The target is a nuclear pore complex subunit from the Bacteroidota/Chlorobiota group, possibly a single domain of it.

Target sequence: MSEPINLEKTKNSPEIILDKGASIFKIAGRSIVEDPKDFYTPIYNWIEDYIKAPLKATNFVFDLEYFNSSSARQIMEIIMLLEKIPATGNKVKVDWLYEEGDEMSKERGDEIKLVSKLDFEIKEYPAEDF

Starting nanobody, numbered sequentially along the chain: QVQLQESGGGLVQAGGSLRLSCAASGSISDFSHLDWDRQAPGKQRELVATILRGGSTIYADSVKGRFTISRDNAKNTVYLQMNSLKPEDTAVYYCNAHRIAYLGDLDDYWGQGTQVTVSS

Modelled complex:
């Protein structure tokens, strides 16, 4: 069993929680890292190891405010990796969360959902007052 | 624009072995994953084996322990070693590869297939 990943978010990098024991799989925040492949490779490798013996049901949550195009490629790599879980006889669902009024994040989720084979749900949450 | 070409199929007796090859016309090192699928007459195409970017492998239950997928990035080639073959392994075997270009833009490449026939 791989050790959990728990990275706190920064101004330019997302929070990442990957914890099989707690059944938490989350990427949230902003992804404007200078070298996205280098940042995401440990995340990808963790998930690749996880899918060898996944939980019976995996709920993977994305709550991204913003990400650049090179981060987008890495996010798609992760989603393509999750698509292999059903071949193991286990279930997987992706929740793509966006804040009310964040049309860009919603459109990004719609684009991914269109090409994904996963059970993929786009969910709005309330905007904060400003 | 990547082309995939399978080879190594043929007629073999039950219990025998075959090694399938899938040669790519370009680099395979940056593909998200590489698959072997098969389709028997009158049946749906099914996944046989996957090799992921990091080298992990996934097999259908029906072939676990008998088949081994591997890749040689220097030769841009994917292999399927098939041992202890059974008549139910008879099918056309296809090589399949996926590459991500941009968000929501996937390149999906298929070979033409190679016939494997296992006689009892």
């Amino acid at each position: 069993m791989s050790e959990p990943i728990n990275l706190e978010k920064t101004k330019n990098s997302p929070e990442i929680i990957l914890d099989k024991g707690a059944s938490i799989f989350k990427i949230a925040g902003r992804s404007i890292v200078e070298d996205p492949k280098d940042f995401y490779t440990p995340i990808y490798n963790w998930i690749e190891d996880y899918i060898k013996a996944p939980l019976k049901a995996t709920n993977f949550v994305f709550d991204l405010e913003y990400f650049n195009s090179s981060s987008a490629r890495q996010i798609m790599e992760i989603i393509m990796l999750l698509e292999k879980i059903p071949a193991t006889g286990n279930k997987v669902k992706v929740d793509w969360l966006y804040e009310e009024g964040d049309e860009m994040s919603k459109e990004r989720g719609d684009e991914i959902k269109l090409v994904s084979k996963l059970d993929f749900e786009i969910k709005e949450y309330p905007a904060e007052d400003f | 624009q990547v082309q995939l070409q399978e080879s190594g199929g043929g007629l073999v007796q039950a219990g025998g072995s075959l090694r399938l090859s899938c040669a790519a016309s370009g680099s395979i090192s940056d593909f998200s994953h590489l698959d072997w699928d098969r389709q028997a007459p009158g049946k749906q195409r099914e996944l046989v084996a996957t090799i992921l970017r990091g080298g992990s492998t996934i097999y259908a239950d029906s072939v676990k322990g008998r088949f081994t997928i591997s890749r040689d990035n220097a030769k841009n080639t994917v292999y399927l070693q098939m041992n202890s073959l059974k008549p139910e392994d008879t099918a056309v075997y296809y090589c399949n590869a996926h590459r991500i270009a941009y968000l929501g833009d996937l390149d999906d490449y298929w070979g033409q297939g190679t016939q494997v026939t296992v006689s009892s």

All structures and binding outcomes here are computed predictions, not measurements.

What does Gly104Leu do in the nanobody's CDR3? The glycine only grazes the target's Met76, Glu111 and Val115. This design is predicted to bind worse, so the starting sequence remains the template, the best design so far. No reliable pose emerges, leaving no contacts to explain the result.

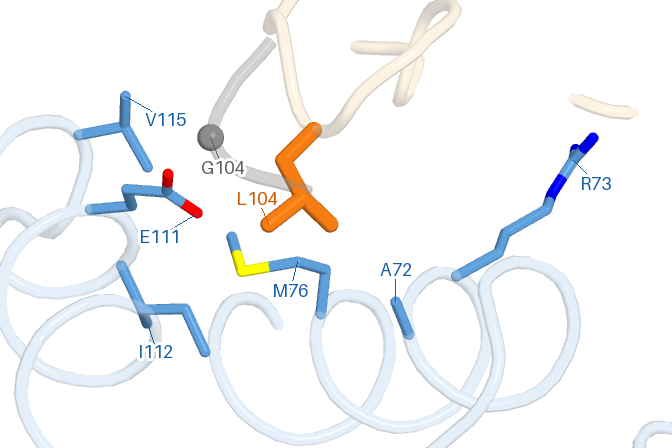
Gly104Leu near the target's Met76, Glu111 and Val115, with the old side chain gray, the new one orange and target residues blue. These views use one predicted model apiece and draw its polar contacts as dashes; the text goes by what most predictions agree on, which may be fewer bonds.

How does Ser32Phe/Leu103Asp fare? In CDR1, Ser32 hydrogen-bonds to the target's Glu77, while Leu103 in CDR3 lies against its Ala72, Met76, Arg108 and Ile112. The pair is predicted to boost binding and becomes the template. Phe32 packs against Glu77, Asp103 finds no steady partner, and the binder's His33 picks up the target's Met80. Extra nonpolar contact around CDR1 may outweigh the lost leucine, but neither substitution can be credited alone.

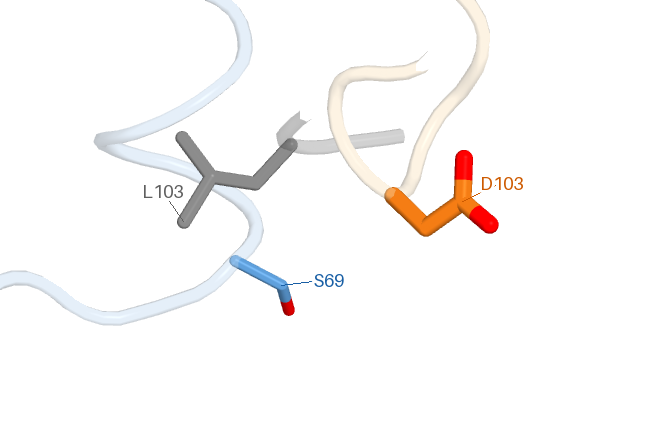
Leu103Asp beside the target's Ser69, with the old binder laid onto the new pose.

What comes of Ile100Val/Gly104Leu? Ile100 rests on the target's Arg73 and Met76, and Gly104 now just brushes Arg73. The result is a predicted gain, and both are kept. Val100 makes a backbone hydrogen bond to Arg73 and extends its packing to the target's Glu77 and Met80. Leu104 covers the target's Ala72, Met76, Glu111 and Ile112, much of the patch Leu103 vacated. Gly104Leu was a predicted loss in the starting sequence, so its value seems to depend on the residues around it.

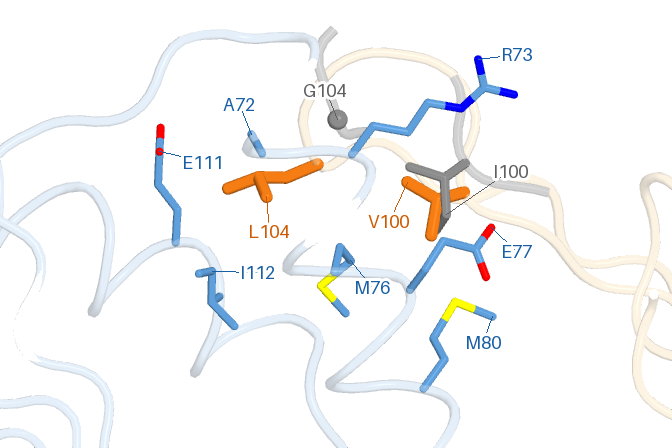
Ile100Val/Gly104Leu with the target's Ala72, Arg73, Met76, Glu77, Met80, Glu111 and Ile112.

What about His98Gln/Val100Asp, both in CDR3? His98 touches the target's Met80 and hydrogen-bonds to its Lys84, while Val100 sits among its Arg73, Met76, Glu77 and Met80. This design is predicted to bind far more weakly and is set aside. Gln98 has no lasting contact. Asp100 forms a salt bridge with Arg73, but leaves the methionines and approaches the like-charged Glu77. Lost nonpolar packing and repulsion could both contribute.

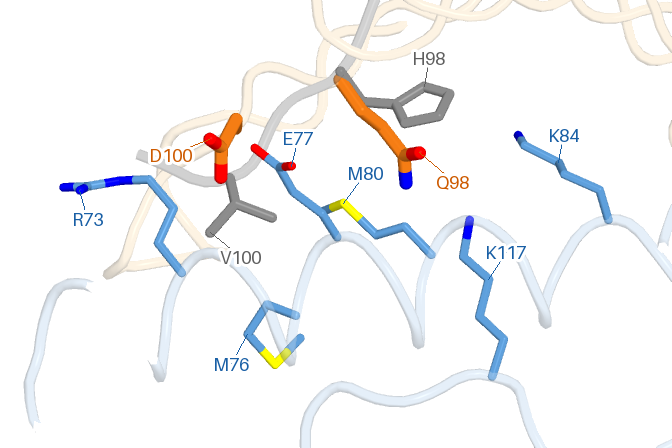
His98Gln/Val100Asp with the target's Arg73, Met76, Glu77, Met80 and Lys84.

How does the interface respond to Arg99Val? This CDR3 arginine makes only glancing contact with the target's Met80. The substitution is predicted to diminish binding, and the template stands. Val99 has no steady target contact, and the binder's His33 and His98 lose hydrogen bonds to the target's Glu77 and Lys84, respectively. The effect may be indirect, through the shape of the loop.

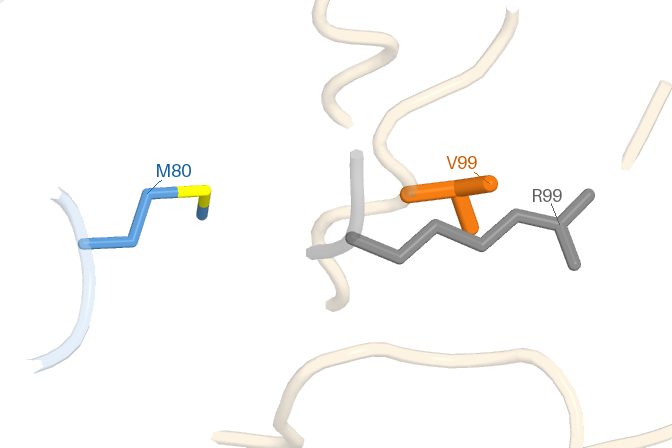
Arg99Val near the target's Met80.

Where does Ile58Gln/Val100Gln lead? Ile58 in CDR2 leans on the target's Ile51 and Lys84, and Val100 occupies the site around its Met76 and Met80. The outcome is a large predicted loss, and neither is kept. Without a dependable pose the cause is uncertain, though both substitutions put polar amides where hydrocarbon side chains had been packing.

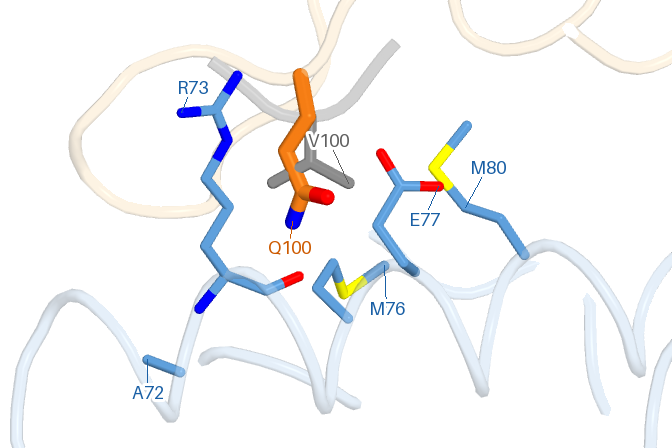
Val100Gln laid onto the template's pose, near the target's Arg73, Met76, Glu77 and Met80.

What follows from Arg53His/Ala101Asp? Arg53 in CDR2 packs against the target's Tyr44 and forms a salt bridge with its Glu77, while Ala101 makes a backbone hydrogen bond to its Arg73. The design is predicted to bind worse, leaving the template unchanged. His53 manages only a hydrogen bond to Glu77, and Asp101 scarcely reaches Arg73 despite their opposite charges. Either weakened attachment could be responsible.

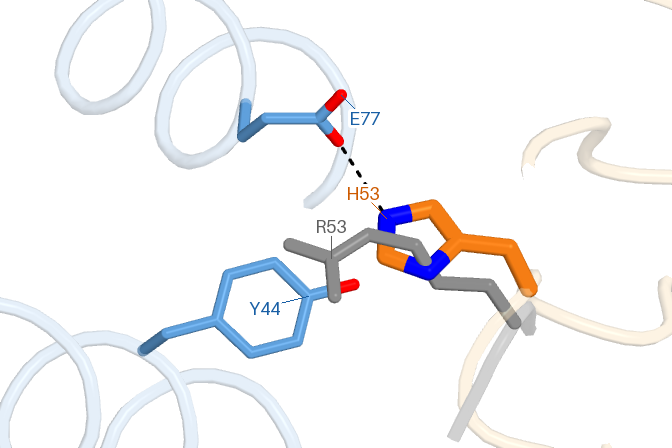
Arg53His with the target's Tyr44 and Glu77.

What happens with Thr50Glu/Leu52Lys in CDR2? Thr50 lies against the target's Lys84, and Leu52 against its Glu48 and Leu81. The pair is predicted to diminish binding sharply and is dropped. No trustworthy pose is found. The new charges look complementary on paper, but burying long charged side chains in close packing sites may cost more than it returns.

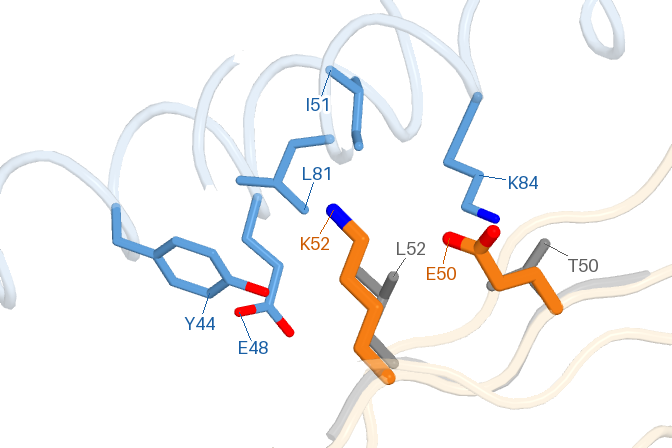
Thr50Glu/Leu52Lys laid onto the template's pose, near the target's Glu48, Leu81 and Lys84.

How does Asp103Leu/Leu104Phe compare? In the template, Asp103 touches the target's Ser69 and forms a salt bridge with its Arg108, while Leu104 covers its Ala72, Met76, Glu111 and Ile112. Predicted binding is about the same, so the template stays. Leu103 keeps Ser69 but gives up the salt bridge, and Phe104 reaches farther, to the target's Phe67 and Arg108. The two changes may offset each other.

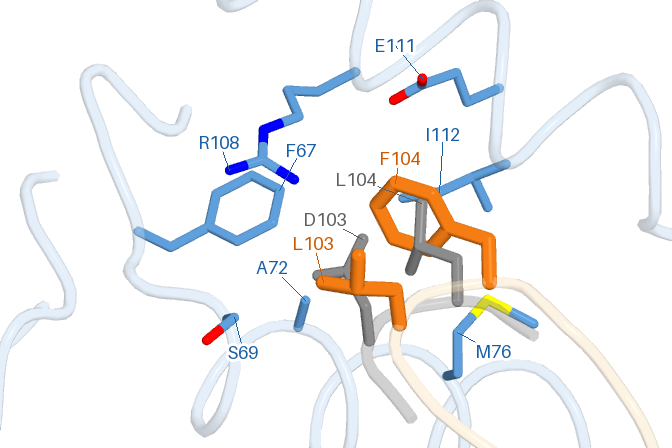
Asp103Leu/Leu104Phe with the target's Phe67, Ser69, Ala72, Met76, Arg108, Glu111 and Ile112.

What is the effect of His98Arg? The histidine contacts the target's Met80 and Lys84. This design is predicted to bind more tightly and takes over as the template. Arg98 holds on to Met80, forms a salt bridge with the target's Glu83 and hydrogen-bonds to the backbone of its Val115, despite the positive Lys117 nearby. The binder's Phe32 also settles onto the target's Glu77, Met80 and Leu81. The benefit may come from arginine's longer reach and this neighboring packing as much as from charge.

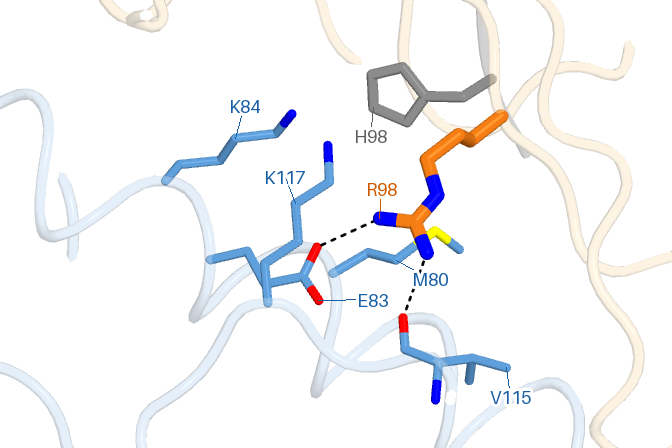
His98Arg with the target's Met80, Glu83, Lys84, Val115 and Lys117.

What does Leu104Phe do by itself? The leucine now contacts the target's Ala72, Met76, Arg108, Glu111 and Ile112. The substitution brings a predicted loss, so leucine stays. The ring keeps those partners and adds the target's Phe67, but the binder's Arg98 slips off Met80 and its Asp103 off Ser69. The extra bulk may displace the loop, which would explain why broader contact gives no predicted gain in either Phe104 design.

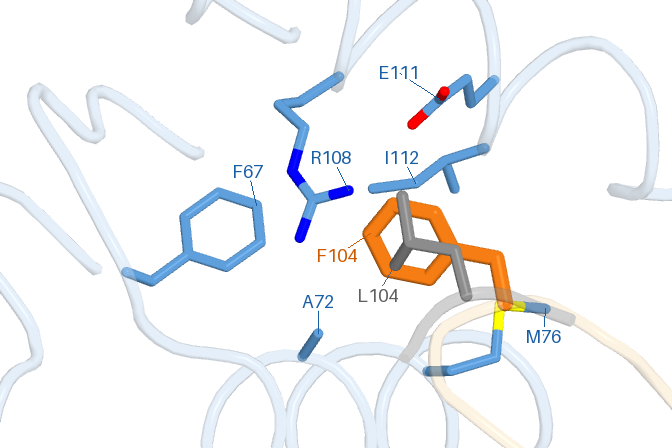
Leu104Phe with the target's Phe67, Ala72, Met76, Arg108, Glu111 and Ile112.

How does Gly54Ser play out in CDR2? The glycine has no consistent contact with the target. The design is predicted to bind better and becomes the template. Ser54 hydrogen-bonds to the target's Glu48, and the binder's Ser56 gains a hydrogen bond to the target's Lys52. A small hydroxyl group probably suits this charged edge, adding an attachment with little bulk.

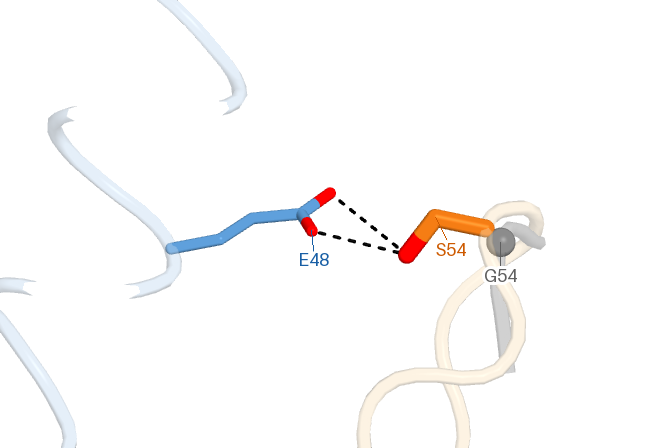
Gly54Ser beside the target's Glu48.

What results from Asp35Gln/Thr50Asp? Both binder positions meet the target's Lys84, Asp35 in CDR1 through a salt bridge and Thr50 through packing. This design is predicted to bind more weakly and is not kept. Asp50 takes over the salt bridge, Gln35 makes a hydrogen bond, and the binder's His33 loses the target's Met80. Lys84 remains well paired, so the contacts explain little, though the placement of the acid may matter.

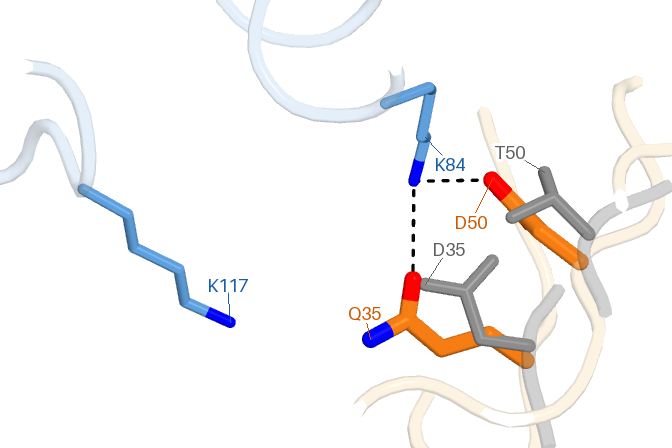
Asp35Gln/Thr50Asp with the target's Lys84 and Lys117.

And Leu52Phe/Arg98Lys? Leu52 rests on the target's Glu48 and Leu81, while Arg98 engages its Met80 and Glu83. Predicted binding is essentially level, and the template is retained. Lys98 reproduces the arginine's packing and salt bridge. Phe52 keeps Leu81 and trades Glu48 for the target's Ile51 and Lys84. Each replacement preserves the general chemistry, which may be enough here.

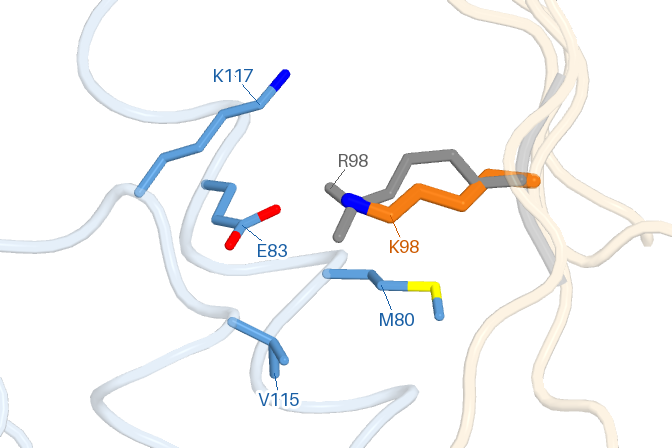
Arg98Lys with the target's Met80, Glu83, Val115 and Lys117.

What do Arg98Phe/Leu106Val do together in CDR3? Arg98 spans the target's Met80 and Glu83, close to its Lys117, and Leu106 contacts its Met76 and Val115. There is little predicted change, so the template holds. Val106 keeps the leucine's partners. Phe98 stays on Met80, shedding both the salt bridge and the like-charge encounter with Lys117. That suggests packing may matter more than charge at this position.

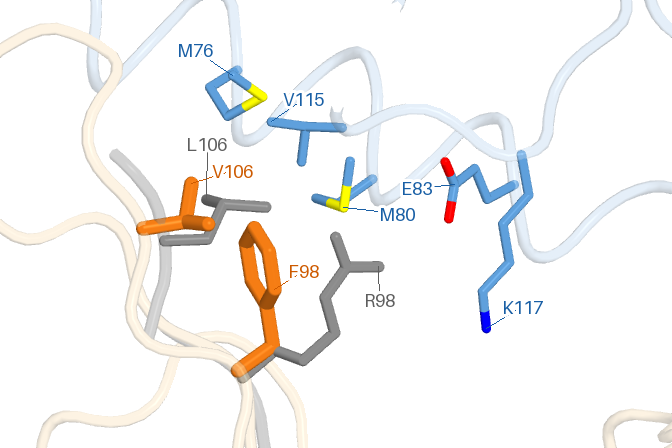
Arg98Phe/Leu106Val with the target's Met76, Met80, Glu83, Val115 and Lys117.

The best design overall carries Ser32Phe/Gly54Ser/His98Arg/Ile100Val/Leu103Asp/Gly104Leu. It is predicted to bind far more tightly than the starting nanobody, with a confidently modelled interface.

Final sequence: QVQLQESGGGLVQAGGSLRLSCAASGSISDFFHLDWDRQAPGKQRELVATILRSGSTIYADSVKGRFTISRDNAKNTVYLQMNSLKPEDTAVYYCNARRVAYDLDLDDYWGQGTQVTVSS

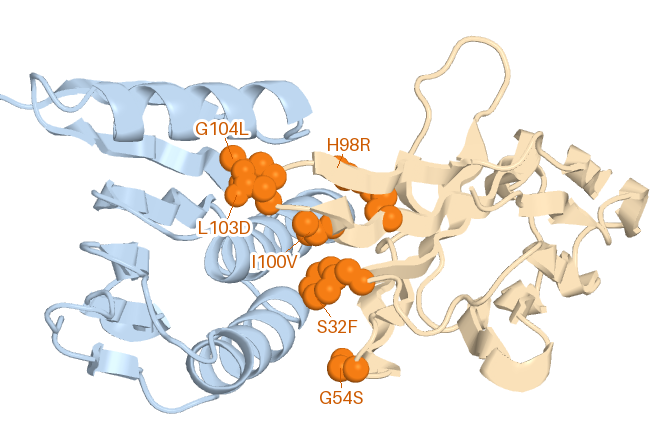
The final complex, with the target pale blue, the binder pale orange and side chains that differ from the start as orange spheres.

The predictions favor nonpolar cover over the target's helical face. That means the binder's Phe32 over Met80 and Leu81, Leu104 in the Ala72, Met76 and Ile112 patch, a small hydrophobic residue at 100 beside Arg73, and an aliphatic one at 106 against Val115. Binder positions 52 and 58 suit hydrophobic side chains near the target's Leu81 and Ile51, and position 98 suits a large one that can lie on Met80.

Around this core, the favored design pairs the binder's Asp35 with the target's Lys84, Arg53 with Glu77, Ser54 with Glu48, Arg98 with Glu83, and Asp103 with Arg108. The predictions argue against replacing Arg99 with valine, enlarging Leu104 to phenylalanine on its own, or moving the acid from position 35 to 50. The largest predicted losses all come from paired substitutions that put charged or polar groups into packing positions, among them 50, 52, 58 and 100, even where an opposite charge lies close by.